Reading the interface between a nanobody and an mRNA interferase

A protein surface that mixes greasy side chains, charged groups and exposed backbone poses a chemical problem: a binder must cover the nonpolar parts while compensating any polar group it cuts off from water. The site considered here, on an mRNA interferase from Bacillota, is such a surface, built from strands, loops and a short stretch of helix. The binder is a 124-residue nanobody with three variable loops, CDR1, CDR2 and CDR3.

Target sequence: MMIKRGDVYYADLAGVKGSEQGGIRPVVVVQNDKGNRYSKTIIVAPISKKMSKPPIPTHVIFSNSALSYVSMILCEQLRTIDKSRLGQWICTLDKKTMEKIDHAIMVSLSL

Starting nanobody: EVQLVESGGGLVQPGGSLRLSCAASGFTFSHHLMSWVRQAPGKGLEWIGRINIFGYTDYNPSLESLVTISRDNSKNTLYLQMNSLRAEDTATYYCARDDPGNINSRSPDGLDVWGQGTTVTVSS

In silico complex, binder last:
């Protein structure tokens, strides 16, 4: 099984504080595929429900039938996690959504 | 239809080894965490362990030295290797699929699809 950039999995994000996104939740893999193949860790962005408050430029809104709610990818909360924290594969995001994620990551990191 | 079918059970002598297989169909096996559970005669369900989609395993600590869980995603098959079997390992062994959010629970409560089981008897 190979992890690819754009894959969405459930992941255990335990060990968080305050406003950090934690618990078992969906994440999207944003690490490059060379790293995904050869590293024991991956870089992910957590996914949460779309809330009523306005999103910020580092948020990417998407919908997928595999999730029961309109979702928000938090590109300001990038995490490096061990692959053992990954659970079930949920879906793979389309190219247009990944392009929005790329932009949101650049905003988040001032690139 | 989502199905799990266990095989490989039977009679084995104390100290022996046995490998159980679980054939999966009706879903994309490679995308799901899988568990083994057993039930000894007259006893409750005992969760044995789980394997994630990348091959990382989590075991019931009381059984960890006796079992190895593996998967072959190309064959849609889950395996349970048991070694140094004892009379108390006599049980019906079930293959089960974990619920989508069940990554770290060590109980049978988070399992959404079950096989019919295969019986292992450890006796002289």
């Amino acid at each position: 099984m190979m992890i690819k950039r754009g894959d969405v999995y459930y992941a255990d994000l335990a060990g968080v504080k305050g406003s950090e996104q934690g618990g078992i939740r969906p994440v999207v893999v944003v690490q490059n595929d060379k790293g995904n193949r050869y590293s024991k860790t991956i870089i992910v962005a957590p996914i949460s429900k779309k809330m009523s408050k306005p999103p910020i430029p580092t948020h990417v809104i998407f919908s997928n039938s595999a999730l029961s709610y309109v979702s928000m990818i938090l590109c300001e909360q990038l995490r490096t996690i061990d692959k053992s924290r990954l659970g079930q594969w949920i879906c793979t995001l389309d190219k247009k959504t990944m392009e929005k994620i790329d932009h949101a990551i650049m905003v988040s990191l001032s690139l | 239809e989502v199905q799990l079918v266990e095989s490989g059970g039977g009679l084995v002598q104390p100290g022996g080894s046995l490998r159980l297989s679980c054939a999966a169909s009706g879903f994309t096996f490679s995308h799901h965490l899988m568990s083994w559970v057993r039930q000894a005669p007259g006893k409750g369900l005992e969760w044995i362990g789980r394997i994630n989609i990348f091959g990382y395993t989590d075991y019931n600590p009381s059984l960890e030295s006796l079992v190895t869980i593996s998967r072959d995603n190309s064959k849609n098959t889950l395996y349970l290797q048991m070694n140094s079997l004892r009379a108390e390992d006599t049980a019906t062994y079930y293959c089960a699929r974990d619920d989508p959010g069940n990554i770290n629970s060590r109980s049978p409560d988070g399992l959404d699809v079950w096989g019919q089981g295969t019986t292992v008897t450890v006796s002289s």

Every structure and binding effect described here is a computed prediction, not a measurement. Numbering runs sequentially along each chain rather than by an antibody scheme. All mutations are in the nanobody, and each variant is made from and compared with the baseline, the best design so far. The first baseline is the starting sequence, which has no reliably predicted position on the target.

1. P100Y, in CDR3, underperforms the baseline in silico. It trades proline, which restricts the shape of a loop, for a large aromatic residue with a freer backbone. Neither design can be placed on the target with confidence, so contacts cannot explain the difference. Proline stays.

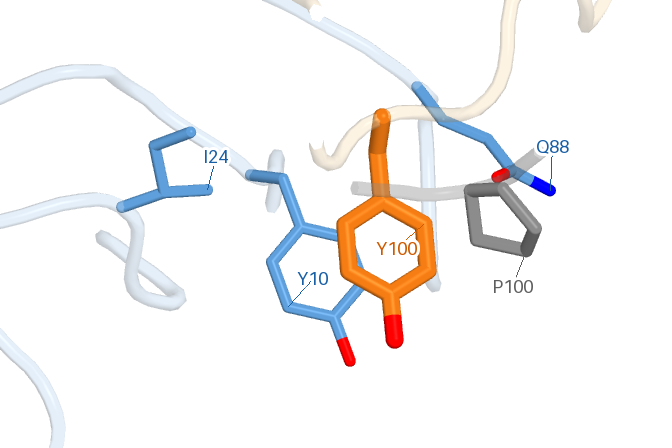
P100Y near target Y10, I24 and Q88, with the old side chain in gray, the new one in orange and target residues in blue. Here and below, any dashes link polar atoms that lie close in one sampled model; the text goes by what most predictions agree on, which may be fewer bonds.

2. H31F, in CDR1, is expected to hurt binding. Phenylalanine keeps a flat ring but lacks the nitrogens that let histidine form hydrogen bonds. That loss may matter, though with both complexes uncertain no particular interaction can be blamed. The mutation is dropped.

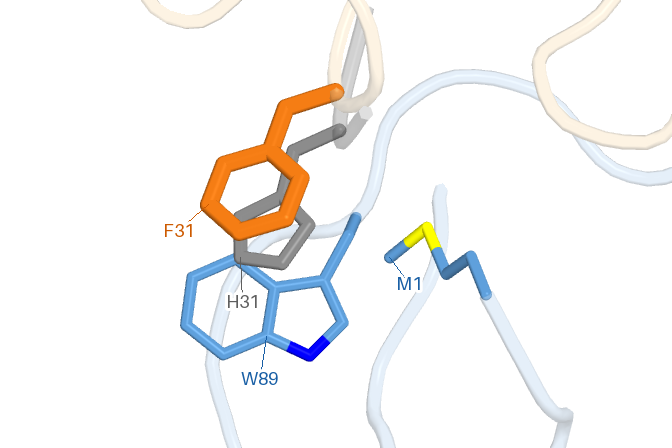
H31F, shown with target M1 and W89.

3. With S30I/I53V, in CDR1 and CDR2, computed binding goes up. The nanobody now takes a well-defined position, in which its V53 rests against target Y9 and its I30 makes no consistent contact. Valine is one carbon smaller than isoleucine and may fit better beside the ring, but an indirect effect of I30 on loop shape is also possible. Both mutations enter the baseline.

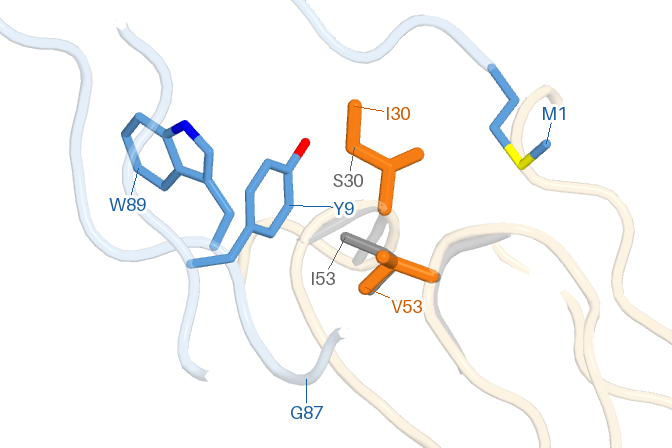
S30I/I53V, shown with target M1, Y9, G87 and W89.

4. F54W, in CDR2, brings computed binding down. In the baseline, F54 lies against a largely hydrophobic cluster of target residues: M1, I3, Y9 and L86. With tryptophan, the complex becomes uncertain. The double ring is plausibly too bulky for this spot, since extra nonpolar surface helps only where there is room for it. F54 is retained.

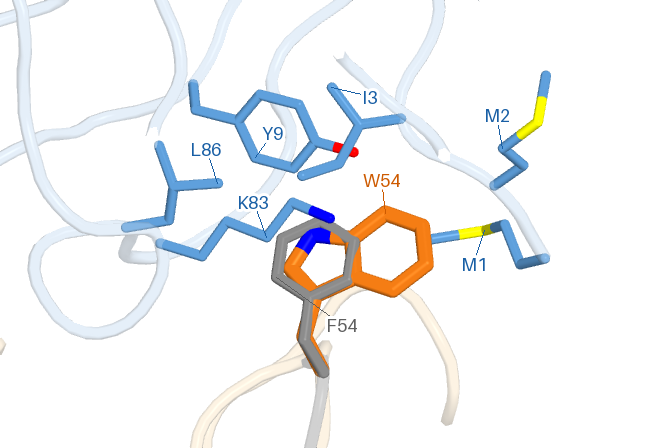
F54W among target M1, M2, I3, Y9, K83 and L86.

5. D99N, in CDR3, leaves computed binding essentially unchanged. Aspartate and asparagine are nearly the same shape, and each only grazes target Q88. Removing the negative charge at this peripheral position seems to make little difference by itself, and the baseline keeps D99.

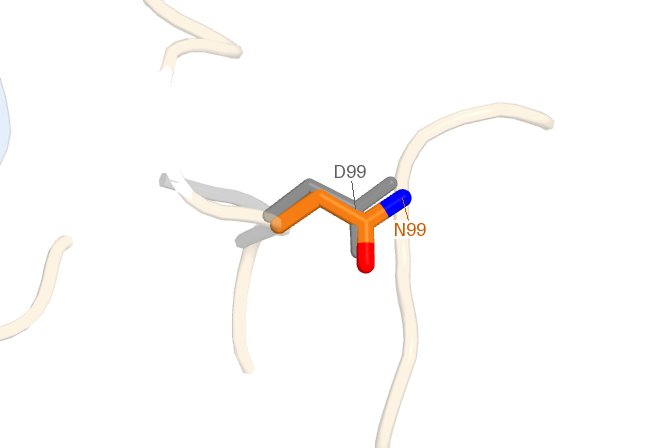
D99N, with no target residue near enough to be drawn.

6. L33I/N52L, spanning CDR1 and CDR2, underperforms by a wide margin in silico. Baseline L33 packs against target G87 and Q88, while N52 hydrogen-bonds to the backbone of target L86; the variant has no dependable placement. Leucine's side chain cannot make that bond, and isoleucine at 33 moves the branch point closer to the main chain. Either could be responsible, and neither is kept.

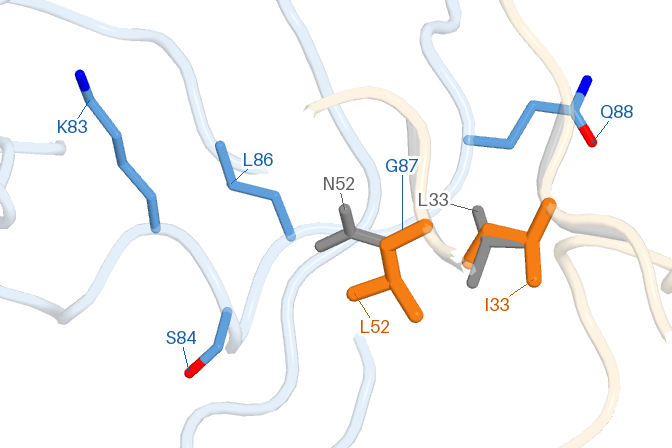
L33I/N52L laid onto the earlier design's pose, with target K83, S84, L86, G87 and Q88.

7. N52W/V53A changes two neighbors in CDR2 and is expected to hurt greatly. Tryptophan puts a bulky ring in place of the small amide that bonds to the backbone of target L86, and alanine shortens the side chain that meets target Y9. No clear binding arrangement remains. This variant alone cannot separate the two effects, and the baseline stands.

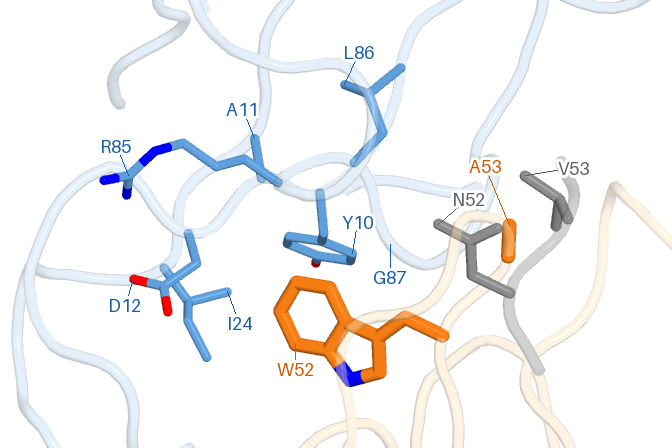
N52W/V53A, shown with target Y10, A11, D12, I24, R85, L86 and G87.

8. For L33Y/V53S, in CDR1 and CDR2, computed binding goes down sharply. The baseline's contacts from L33 to target G87 and Q88, and from V53 to target Y9, give way to an unresolved complex. Glycine has no side chain, so L33 lies against target backbone, where a tyrosine may not fit. Serine also offers less nonpolar surface than valine. The pair is discarded.

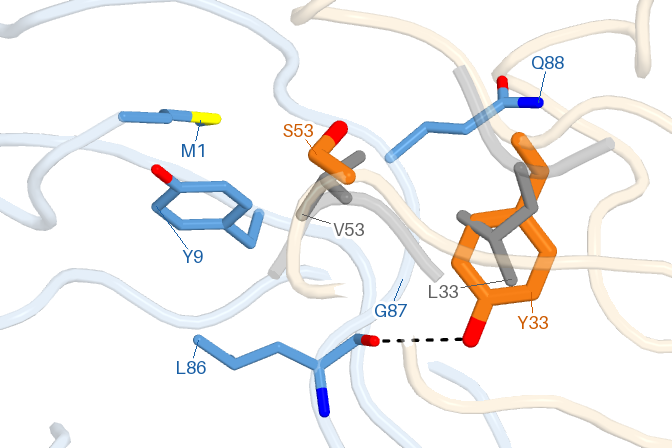
L33Y/V53S near target M1, Y9, L86, G87 and Q88.

9. F54Y adds a single hydroxyl to CDR2 and strongly underperforms in silico. Where phenylalanine nestles among target M1, I3, Y9 and L86, tyrosine yields no trustworthy model. Its hydroxyl extends a rigid ring and may collide with the cluster or be buried without a partner. Size alone seems insufficient as an explanation, because the larger tryptophan costs less. The baseline is unchanged.

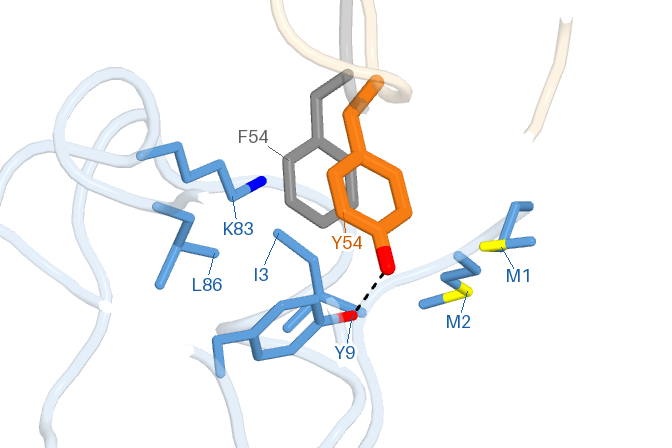
F54Y among target M1, M2, I3, Y9, K83 and L86.

10. Y56F/G101F, in CDR2 and CDR3, is expected to hurt. Baseline Y56 lies against K83 and S84 in the target's helix, and G101 brushes target Y10 and I24. The variant cannot be positioned reliably. Losing a hydroxyl beside polar residues could be costly, as could replacing a flexible glycine with a large ring. Neither mutation is carried forward.

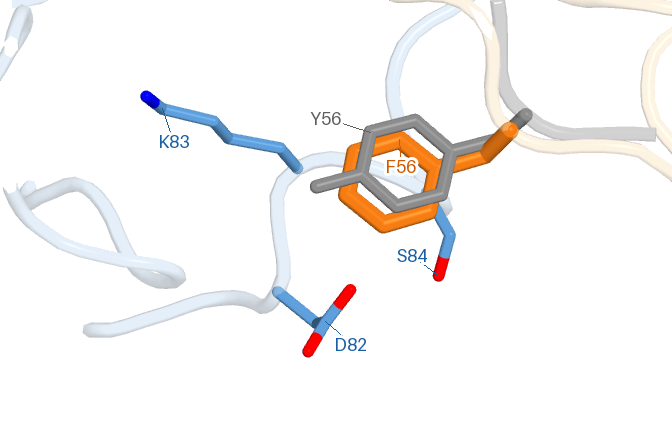
Y56F beside target D82, K83 and S84.

11. V53A, now alone in CDR2, outperforms the baseline in silico. Alanine gives up valine's packing against target Y9 and only just reaches target M1, so the contacts do not explain the gain; perhaps the smaller residue lets its neighbors settle. Because variant 7 differs from this one only by N52W, the tryptophan accounts for that large predicted loss. A53 joins the baseline.

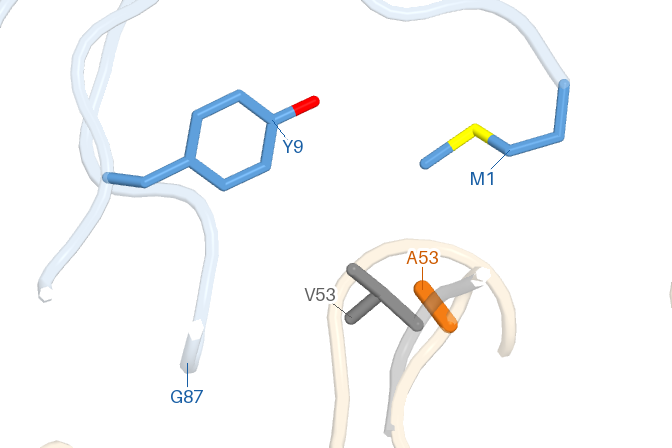
V53A, shown with target M1, Y9 and G87.

12. L33R/G101R puts arginines into CDR1 and CDR3, and computed binding drops steeply. Before the change, L33 covers target G87 and Q88, and G101 lightly meets target Y10 and I24. Afterward the nanobody has no settled position. A long, charged side chain probably needs more room and more water than one or both sites allow. The variant is set aside.

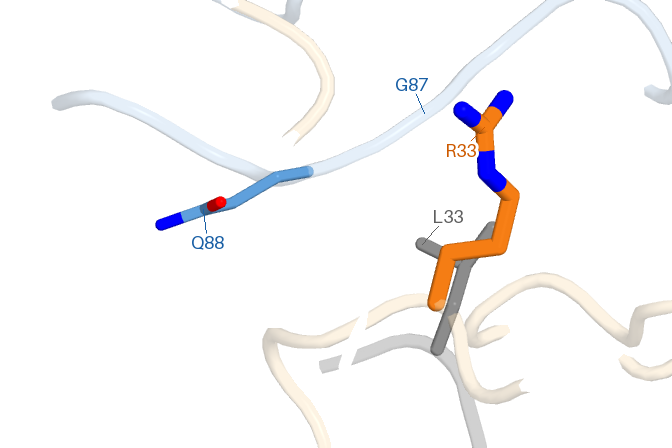
L33R beside target G87 and Q88.

13. D99K reverses a charge in CDR3 and is expected to help. Lysine, like aspartate, makes only glancing contact with target Q88, so no new direct interaction explains the result. Since neutral asparagine makes little difference in variant 5, the benefit may come from the positive charge or the longer chain, acting through electrostatics or loop shape. K99 is carried forward.

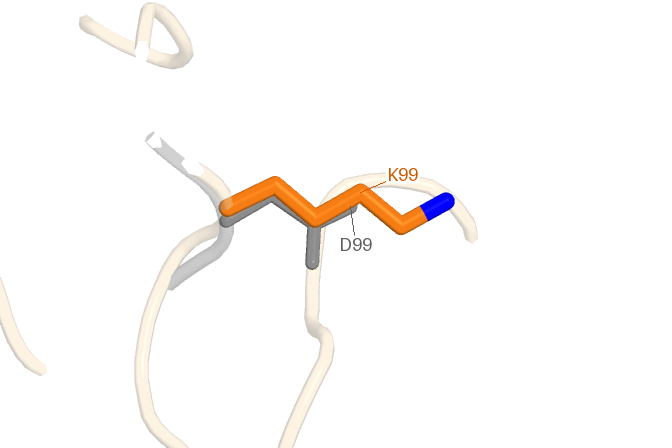
D99K, with no target residue close enough to be shown.

14. A53V/F54Q, in CDR2, outperforms the baseline in silico. Beforehand, A53 skims target M2, and F54 packs against target M2, I3, Y9 and L86. Now V53 regains target Y9, while Q54 hydrogen-bonds to the backbone of target M1 and lies against target I3 and K83. Nanobody H31 also gains packing against target M1. Unlike tyrosine, flexible glutamine may be able to steer its polar tip toward a partner, with valine covering the ring that phenylalanine leaves. Neither mutation can be credited alone, and both enter the baseline.

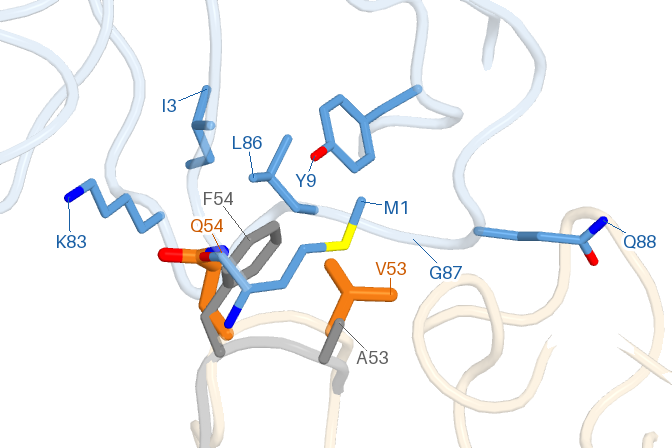
A53V/F54Q among target M1, I3, Y9, K83, L86, G87 and Q88.

15. L33Y/N104H, in CDR1 and CDR3, is expected to hurt severely. In the baseline, L33 sits on target G87 and N104 hydrogen-bonds to target D12; the variant gives no convincing complex. Histidine can form hydrogen bonds, but its geometry differs from asparagine's, and tyrosine may again crowd position 33. Their separate effects are unknown, and both are rejected.

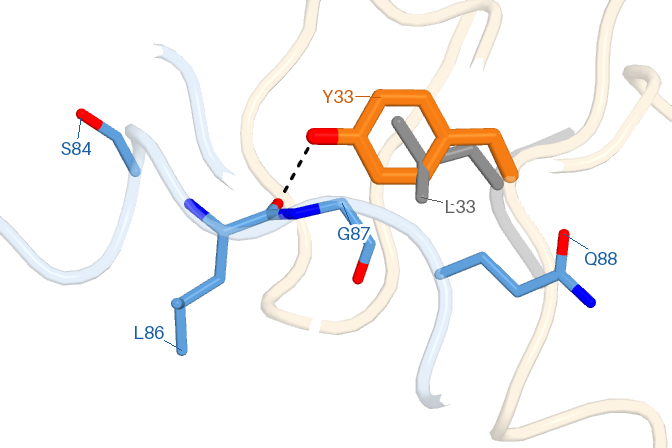
L33Y near target S84, L86, G87 and Q88.

16. With Y56E, in CDR2, computed binding goes far down. Tyrosine packs against target K83 and S84, whereas glutamate keeps only the S84 contact. An acid near a lysine might look attractive, but no salt bridge appears in the model. The ring probably supplies a broad surface for lysine's hydrocarbon stem, which a smaller, strongly hydrated carboxylate cannot replace. Y56 stays.

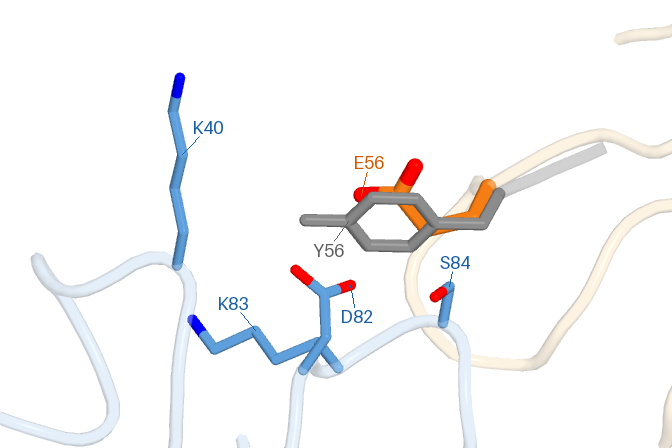
Y56E, shown with target K40, D82, K83 and S84.

The best design overall is variant 14, which far outperforms the start in silico and has a confidently predicted interface. Relative to the starting nanobody, it carries S30I/I53V/F54Q/D99K.

Final nanobody: EVQLVESGGGLVQPGGSLRLSCAASGFTFIHHLMSWVRQAPGKGLEWIGRINVQGYTDYNPSLESLVTISRDNSKNTLYLQMNSLRAEDTATYYCARDKPGNINSRSPDGLDVWGQGTTVTVSS

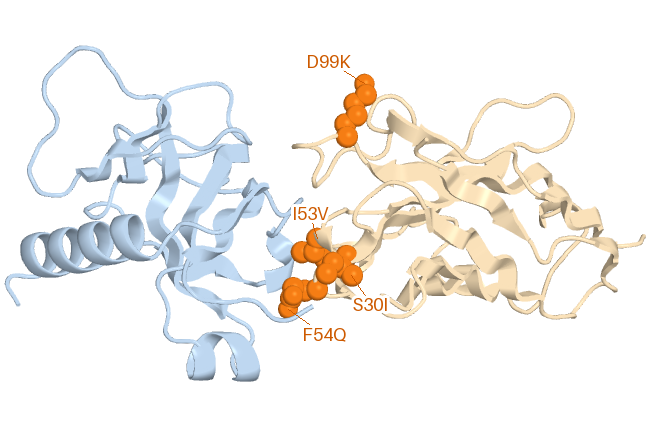
The whole final complex, with the target in pale blue, the nanobody in pale orange and the side chains that differ from the start as orange spheres.

For this target, the predictions favor a binder that combines close packing with hydrogen bonds to exposed backbone. In CDR2, that means a small amide at 52, bonding to the backbone of target K83 and L86, and a tyrosine at 56 against target K83 and S84. Position 53 suits a small nonpolar residue, best judged together with its neighbor: alanine is preferred to valine beside F54, but the leading combination has V53 on target Y9 and Q54 reaching the backbone of target M1.

In CDR1, the modelled interface uses H31, which packs against target M1 and W89 and shares a main-chain hydrogen bond with W89, along with H32 on target Q88 and L33 on target G87. In CDR3, P100 meets target Q88, the hydrophobic I103 spans target Y10, A11, D12, I24 and G87, and the amide of N104 bonds to target D12. Nanobody H32 and I103 are never varied, so their roles rest on the structure alone. At the edge, lysine is favored at 99.

The predictions argue against tryptophan at 52, rings larger than phenylalanine at 54, and glutamate at 56. Every variant that replaces nanobody L33, G101 or N104 also underperforms in silico, so these residues are worth preserving, although that evidence comes entirely from paired mutations.